# Variants of an antibody Fv against a 4-fold beta flower protein

The target was a 4-fold beta flower domain-containing protein from Gammaproteobacteria.

Target sequence: MSLNFYDRAGAPIAYTDDGEHIFTISGRPVAYLYDGSVYSYQGHHLGLMADGVIRDNSGHVAFFTDGARLGVTRPMLRLMPLKGLKQLKPLKQLRQLRPLKSLNRSTWSQLSGQQFFFF

Starting Fv, with heavy (HC) and light (LC) chains each numbered sequentially: VH: EVQLVQSGAEVKKPGASVKVSCKASGYTFTSSTMHWVRQAPGQGLEWIGGILLGSRYTFYRRKFQGRVTMTADTSTSTVYMELSSLRSEDTAVYYCARDTGDRGFYYDYWGQGTLVTVSS VL: DVQVTQSPSSLSASVGDRVTITCRSSQFLSFDDDWDGLSWYLHKPGKAPQLLIYEASKRESGVPDRFSGSGSGTDFTLTISSLQPEDFATYYCQQSLSPPGTFGQGTKVEIK

A model of the two together, with the target as the first chain:
Amino acid sequence: MSLNFYDRAGAPIAYTDDGEHIFTISGRPVAYLYDGSVYSYQGHHLGLMADGVIRDNSGHVAFFTDGARLGVTRPMLRLMPLKGLKQLKPLKQLRQLRPLKSLNRSTWSQLSGQQFFFF
Amino acid sequence: EVQLVQSGAEVKKPGASVKVSCKASGYTFTSSTMHWVRQAPGQGLEWIGGILLGSRYTFYRRKFQGRVTMTADTSTSTVYMELSSLRSEDTAVYYCARDTGDRGFYYDYWGQGTLVTVSS
Amino acid sequence: DVQVTQSPSSLSASVGDRVTITCRSSQFLSFDDDWDGLSWYLHKPGKAPQLLIYEASKRESGVPDRFSGSGSGTDFTLTISSLQPEDFATYYCQQSLSPPGTFGQGTKVEIK
């Protein structure tokens, strides 16, 4: 299943083609989905994905997909650039224990798209 | 004009706690991350941790986990760092430093520093 | 944690000299082909650190153009093209791609 992830400015930042691995638009592997959570390849728990929305660990919206229902003002989507060739995925390291889920918030994460994936 | 103004110097005994404040002005307080960095005498700069000011989410360097607590008061635009179970090696100048929230994790504005001295 | 190592630990130089300080990261710091997560700071005793360079090569507002950053990936360089009296200080690189934002051990630039 292919999904594109957009930030609060409506800019395309990342995507998944297989519903598991997340790449930047240029093709850099940055995270993967596991059991409703977003993890870095270093095993850091970055956030949650549900209902087409990625939230940070405090429940704030980090990214949305086209057609997702947001609790925040939906920006206009920016033009999708050509996707780069996918780089080789790193090995998944041991995952952090899943933290207690925060309440879903009707505000944007303060982390930028790059900050989110490298947090 | 962005300013970060820290509380004054502290002298503490081993085993005590210290709470340093950092008052921010000149920008939207909740749109940034505040980090804390220290420098012990004769040592380099050492990152302690940070707090996302919009959400109050904290993240600490592993060596400080369990001894450091960072909090914020949005009404006064003030960030606090509390370090407990002080040891002589915690003697340092403690800085607050603003992360822009753009890309990367670098610090464009710094507080003036707060000397914390831990001695018997 | 990403380790960054500076070289040299100290150097002596005269006003007008060209100074080069290197920083090596234990991990790749490039984000795509767009930028590198490496920053440089100047620190004088009794003062707060001052950001000089971010994203490996971008000069912070108000920083004189004699300061420049270069490099990518794991190897980075700060260059001071003509050292001035106010430039005698300790310089730190900092990996700024991901927390923890670790600093190099510092390079003390001394007169003579």
């Amino acid at each position: 299943m292919s999904l594109n992830f957009y930030d609060r400015a409506g800019a395309p930042i990342a995507y998944t083609d297989d519903g598991e691995h997340i790449f930047t638009i240029s093709g850099r592997p940055v995270a993967y989905l596991y059991d409703g959570s977003v993890y870095s390849y270093q095993g850091h728990h970055l956030g949650l994905m549900a209902d087409g929305v990625i939230r940070d660990n405090s429940g704030h919206v980090a990214f949305f997909t086209d057609g997702a229902r947001l609790g925040v003002t939906r920006p206009m989507l920016r033009l999708m650039p050509l996707k780069g060739l996918k780089q080789l995925k790193p090995l998944k390291q041991l995952r952090q224990l899943r933290p207690l889920k925060s309440l879903n918030r009707s505000t944007w994460s303060q982390l930028s798209g790059q900050q989110f994936f490298f947090f | 004009e962005v300013q970060l103004v820290q509380s004054g110097a502290e002298v503490k005994k081993p085993g005590a706690s210290v709470k340093v404040s950092c008052k921010a002005s000149g920008y939207t307080f909740t749109s940034s991350t505040m980090h804390w960095v220290r420098q012990a005498p004769g040592q380099g700069l050492e990152w302690i941790g940070g707090i996302l000011l919009g959400s109050r989410y904290t993240f600490y360097r592993r060596k400080f986990q369990g001894r450091v607590t960072m909090t914020a008061d949005t009404s006064t635009s003030t960030v606090y760092m509390e370090l407990s179970s002080l040891r002589s090696e915690d003697t340092a100048v403690y800085y607050c430093a603003r992360d822009t929230g753009d890309r990367g994790f670098y610090y464009d504005y710094w507080g003036q520093g707060t000397l914390v001295t831990v001695s018997s | 944690d990403v380790q960054v190592t500076q070289s040299p630990s100290s150097l002596s130089a005269s006003v007008g000299d060209r100074v080069t300080i290197t920083c090596r990261s234990s991990q790749f710091l490039s984000f795509d082909d767009d930028w590198d997560g490496l920053s440089w700071y100047l620190h004088k005793p009794g003062k707060a650190p001052q950001l000089l360079i971010y994203e490996a090569s971008k000069r912070e507002s108000g920083v004189p153009d004699r300061f420049s950053g270069s490099g990518s990936g794991t190897d980075f360089t700060l260059t001071i093209s003509s050292l001035q009296p106010e430039d005698f200080a300790t310089y730190y690189c900092q990996q700024s791609l991901s927390p923890p934002g670790t600093f190099g051990q510092g390079t003390k630039v001394e007169i003579k």

All structures and binding outcomes here were computed predictions, not measurements.

1. HC Ser55Met replaced a CDR-H2 serine that hydrogen-bonded to target Ser58. The swap was flagged for a possible large loss of predicted affinity. The variant could not be placed reliably on the target, so crowding by the longer methionine remained only a guess.

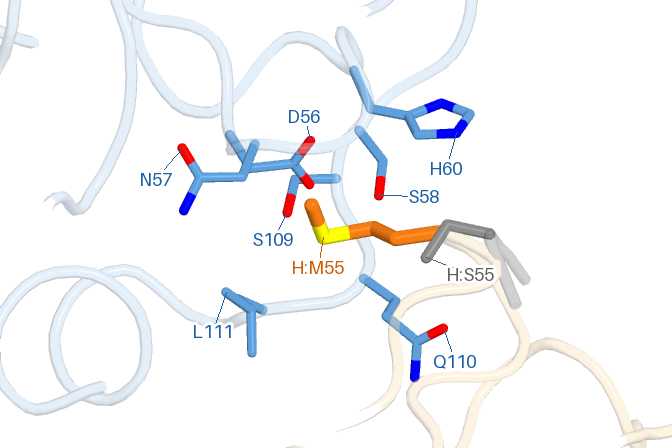
HC Ser55Met laid onto the earlier pose, with the old side chain gray, the new one orange and target residues, including Ser58 and Gln110, blue. Throughout, dashed lines are the polar contacts of just the one model drawn; the discussion ignores those that don't recur across predictions.

2. HC Thr33Ile and LC Pro99Ile changed a CDR-H1 threonine hydrogen-bonded to target Gln110 and a CDR-L3 proline resting on target Phe119. Versus the start, this variant was predicted to be much the stronger binder, and it became the incumbent. HC Ile33 only grazed the target, while LC Ile99 kept the packing and added a backbone-to-backbone hydrogen bond with target Phe118. Proline lacks an amide hydrogen, so replacing it may have enabled that bond, though neither swap was tested alone.

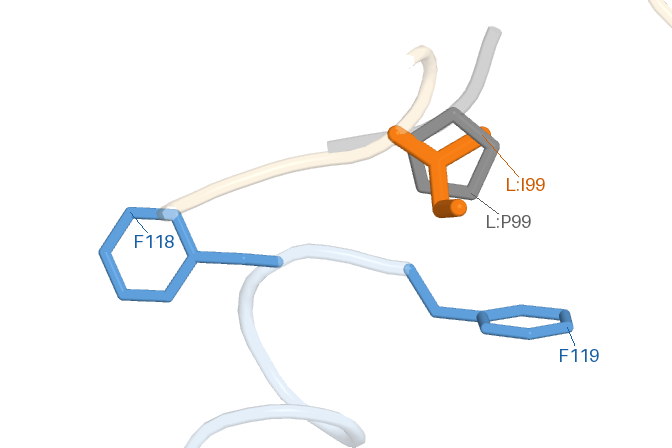
LC Pro99Ile with target Phe118 and Phe119.

3. HC Gly101Gln altered a CDR-H3 glycine that skimmed the target, and LC Leu97Tyr a CDR-L3 leucine lying against target Gln114 and Phe118. When the pair was modeled, the complex was destabilized. The glutamine bonded to the backbone of target Gln110 and the tyrosine to target Arg28, but several existing bonds to target Gln110 and Gln114 disappeared, probably outweighing those gains.

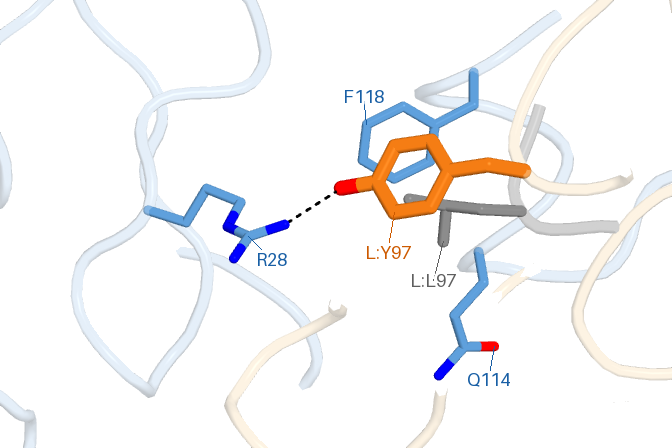
LC Leu97Tyr with target Arg28, Gln114 and Phe118.

4. HC Leu53His and HC Phe59Met both fell in CDR-H2, where the leucine's backbone bonded to target Gln110 and the phenylalanine leaned on target Phe119. Predicted affinity was sharply diminished versus the incumbent. Methionine kept the packing, but histidine found no lasting partner, and HC Ser32, HC Leu52 and HC Gly54 also lost contacts with target Gln110. The cradle around that glutamine seemed to have opened.

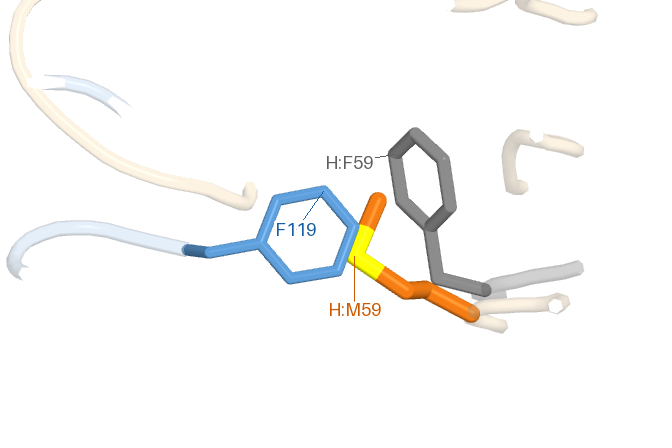
HC Phe59Met with target Phe119.

5. HC Gly54Phe and HC Phe59Pro replaced a glycine whose backbone bonded to target Gln110 and, again, the ring against target Phe119. Following these swaps, the modeled complex showed impaired binding. Both contacts survived and the new phenylalanine reached target His60, but HC Tyr57 left target Asn57 and LC Asp32 lost bonds to target Thr24 and the Ser26 backbone. A stiffer CDR-H2 may have shifted the whole Fv.

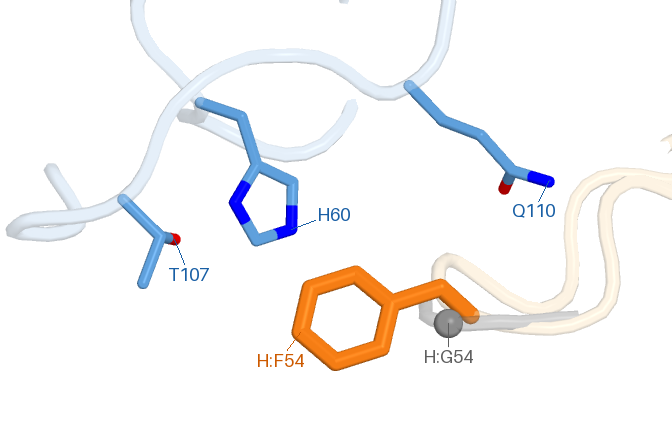
HC Gly54Phe with target His60, Thr107 and Gln110.

6. LC Ser30Ala removed the hydroxyl from a CDR-L1 residue whose backbone bonded to target Arg28. The prediction made the binder neither tighter nor looser, and the incumbent stayed. Alanine kept that bond, suggesting the hydroxyl was dispensable. Some bonds to target Gln114 and Ser26 dropped out without evident cost.

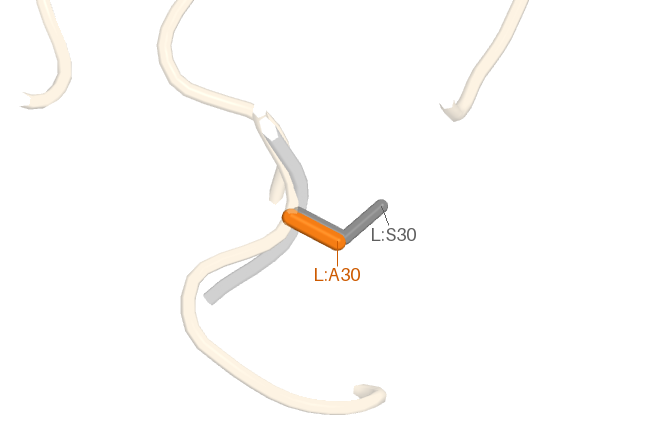
LC Ser30Ala, with no target residue near enough to draw.

7. HC Tyr57Asn removed a CDR-H2 ring packed against target Asn57 and Phe119, while HC Gly104Asn changed a CDR-H3 glycine whose backbone bonded to target Gln114 and Gln115. The pair drew a flag for a possible steep fall in computed affinity. HC Asn57 hardly reached the target, HC Asn104 held only target Gln115, and several bonds to target Gln110 went. Lost aromatic packing and lost glycine flexibility could both have contributed.

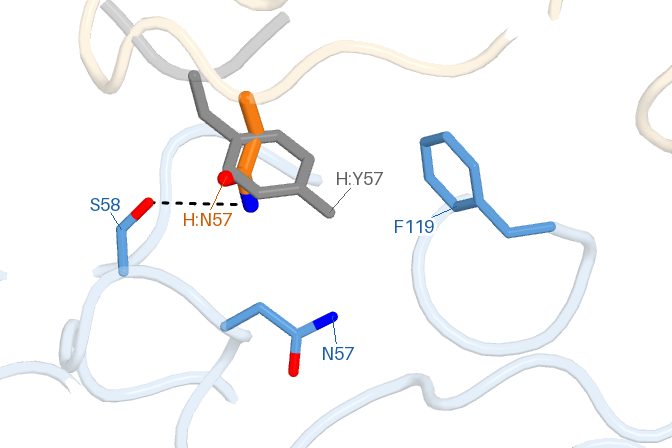
HC Tyr57Asn with target Asn57, Ser58 and Phe119.

8. HC Gly104His changed only that glycine bridging target Gln114 and Gln115. Against the incumbent, this variant was expected to be the weaker binder. Like asparagine, histidine kept just the bond to target Gln115, and LC Leu97 also let go of target Gln114. The loop probably fitted best with no side chain here.

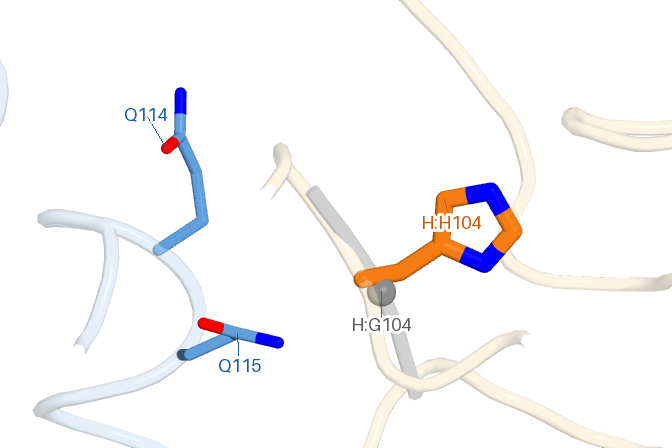
HC Gly104His with target Gln114 and Gln115.

9. HC Ser32Ala and LC Ser98Pro replaced a CDR-H1 serine bonded through its backbone to target Gln110 and a CDR-L3 serine touching target Phe118. Once modeled, the complex was less stable. Both contacts persisted, but HC Gly104 and LC Leu97 lost their bonds to target Gln114, as did HC Ser55 to target Gln110. Proline may have distorted CDR-L3, although its effect was not isolated.

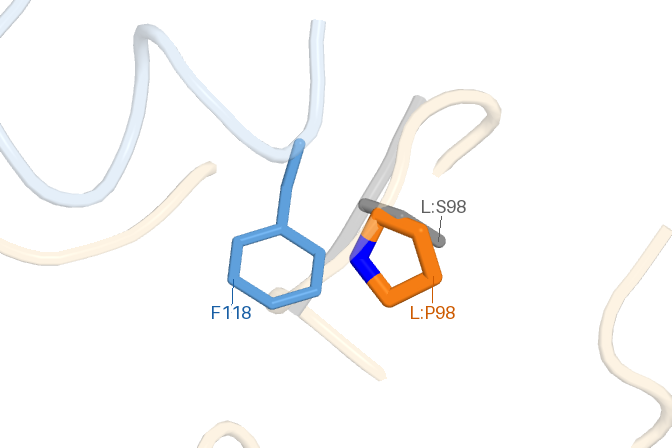
LC Ser98Pro with target Phe118.

10. HC Leu52Trp enlarged a CDR-H2 leucine nestled against target Gln110, Leu111 and Phe119, and HC Asp102Thr changed a CDR-H3 residue whose backbone bonded to target Ser112. Computed affinity fell far below the incumbent's. Threonine kept its bond, but tryptophan no longer packed against target Gln110, and HC Ser32 and HC Leu53 lost their bonds to it. The indole was plausibly too bulky.

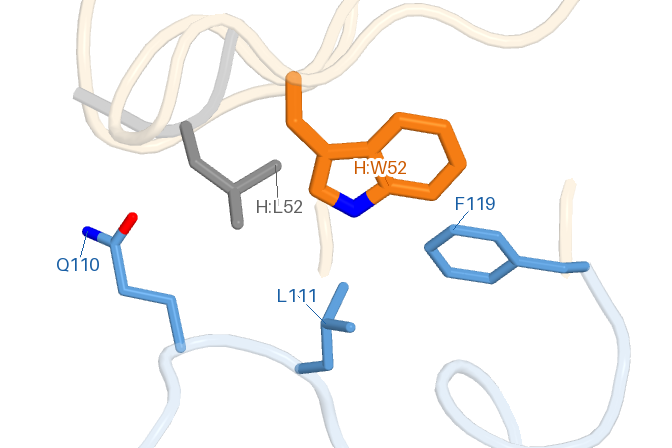
HC Leu52Trp with target Gln110, Leu111 and Phe119.

11. LC Leu97Tyr, now alone, replaced the leucine against target Gln114 and Phe118. After this swap, predicted binding was severely impaired. Tyrosine again engaged target Arg28 at the expense of target Gln114, and CDR-H2 lost bonds to target Gln110, as though the ring had displaced the Fv. The milder loss in variant 3 suggested that HC Gly101Gln had partly compensated.

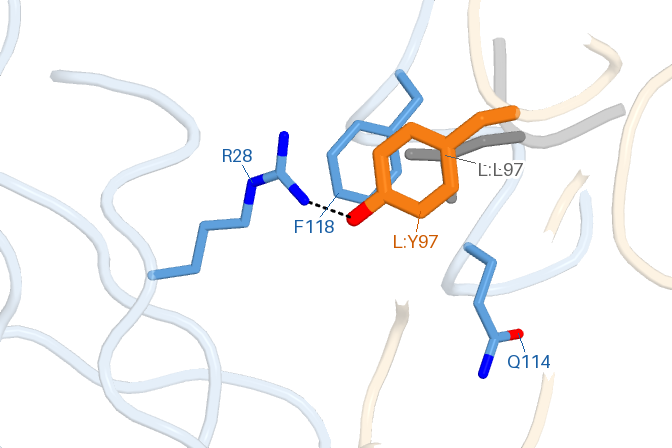
LC Leu97Tyr beside target Arg28, Gln114 and Phe118.

12. HC Asp102Gln and LC Leu97Val changed the aspartate bonded to target Ser112 and the same leucine on target Gln114 and Phe118. By prediction, they likely made the binder looser than the incumbent. Glutamine added a backbone bond to target Gln115, but valine retained only target Phe118, and CDR-H2 again shed contacts. Since larger and smaller replacements both abandoned target Gln114, leucine's shape seemed to matter.

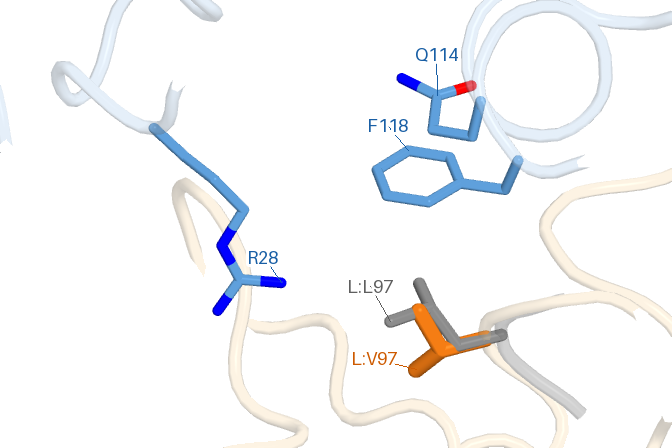
LC Leu97Val with target Arg28, Gln114 and Phe118.

13. HC Asp99Asn neutralized a CDR-H3 aspartate hydrogen-bonded to target Gln115. It was flagged for a possible gain in predicted affinity, and the variant became the incumbent. Asparagine merely brushed that glutamine, and HC Ser55 switched from target Gln110 back to target Ser58. The contacts did not explain the gain; perhaps a neutral amide cost less to shield from water than a carboxylate.

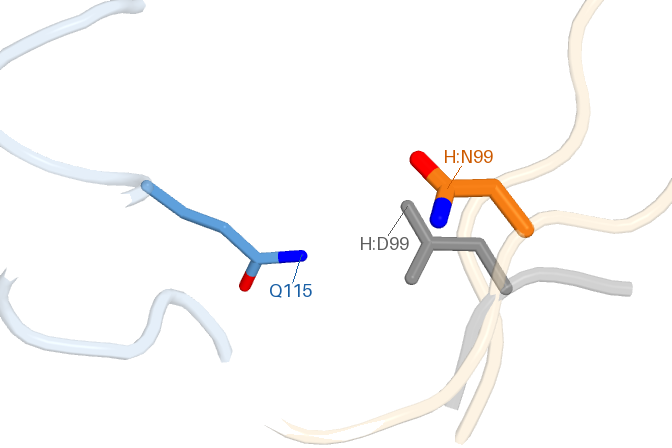
HC Asp99Asn with target Gln115.

14. HC Ser32Thr and HC Asp102Thr changed residues whose backbones bonded to target Gln110 and Ser112, respectively. Versus the incumbent, this was predicted to be about as good a binder, and it was not kept. Both bonds remained, presumably because neither needed a particular side chain. This also pointed to tryptophan as the likelier problem in variant 10.

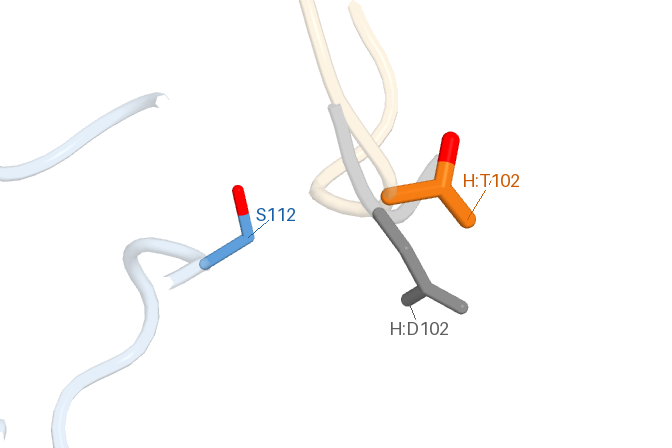
HC Asp102Thr with target Ser112.

15. HC Phe105Leu removed a CDR-H3 ring seated against target Gln115, Phe118 and Phe119. When it was modeled, the complex was destabilized. Leucine reached only target Phe119, and HC Tyr57 lost its hold on that residue. The broad aromatic face was apparently needed to span this patch.

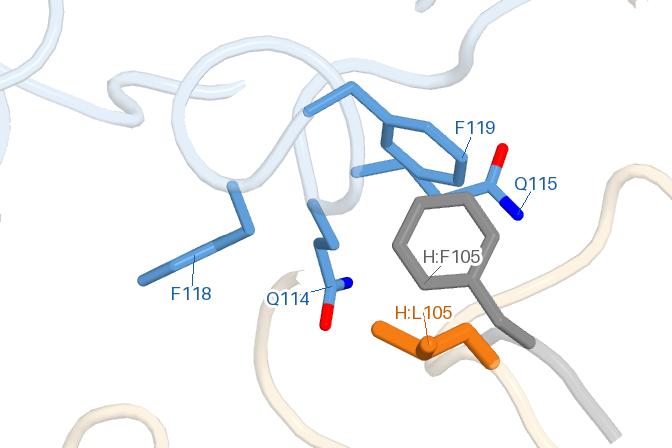
HC Phe105Leu with target Gln114, Gln115, Phe118 and Phe119.

16. HC Gly54Ser and HC Gly101Ser replaced one glycine bonded through its backbone to target Gln110 and another lightly touching target Gln115. Predicted affinity improved over the incumbent, and both swaps were kept. HC Ser54 added a side-chain hydrogen bond to target Gln110, and HC Ser101 gained a backbone bond to target Gln115. Small polar residues probably suited these glutamines without crowding them, though either swap could have carried the gain.

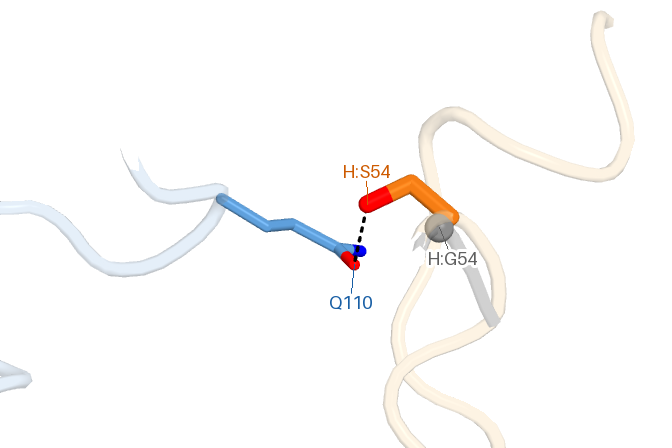
HC Gly54Ser with target Gln110.

The best design combined HC Thr33Ile, HC Gly54Ser, HC Asp99Asn, HC Gly101Ser and LC Pro99Ile. It was predicted to bind far better than the start, with a confidently modeled interface.

Final sequence: VH: EVQLVQSGAEVKKPGASVKVSCKASGYTFTSSIMHWVRQAPGQGLEWIGGILLSSRYTFYRRKFQGRVTMTADTSTSTVYMELSSLRSEDTAVYYCARNTSDRGFYYDYWGQGTLVTVSS VL: DVQVTQSPSSLSASVGDRVTITCRSSQFLSFDDDWDGLSWYLHKPGKAPQLLIYEASKRESGVPDRFSGSGSGTDFTLTISSLQPEDFATYYCQQSLSIPGTFGQGTKVEIK

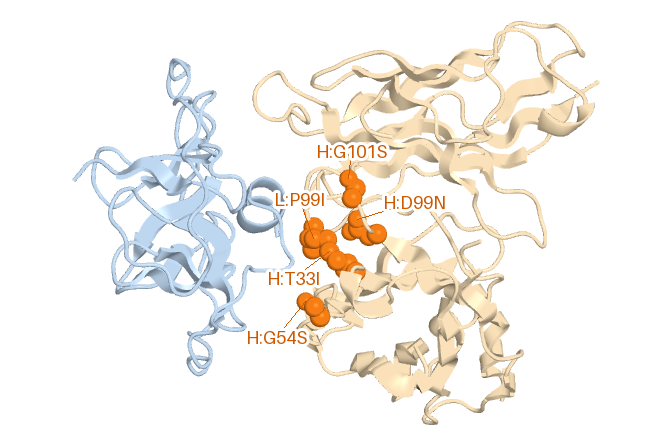
The final complex, with the target pale blue, the binder pale orange and side chains differing from the start as orange spheres.

Overall, the predictions favored a binder that held the target's glutamines mainly through backbone hydrogen bonds. HC Ser32, HC Leu53 and HC Ser54 surrounded target Gln110, while HC Ser101, HC Gly104 and LC Leu97 engaged the helical Gln114 and Gln115. Target Phe118 and Phe119 were best covered by aromatic rings at HC 57, 59 and 105, together with leucine at LC 97 and isoleucine at LC 99. A neutral amide was preferred to an acid at HC 99. Elsewhere, LC Asp32 bonded to target Thr24 and Ser26, and HC Asp102 formed a salt bridge with target Arg8 in the final model, although threonine had been tolerated there earlier.

The predictions disfavored methionine at HC 55, a side chain at HC 104, tyrosine at LC 97 and loss of the HC 105 ring. Paired swaps also argued, less directly, against bulky rings at HC 52 to 54 and new prolines at the interface. An added contact was seldom worth loosening the modeled grip on target Gln110 and Gln114.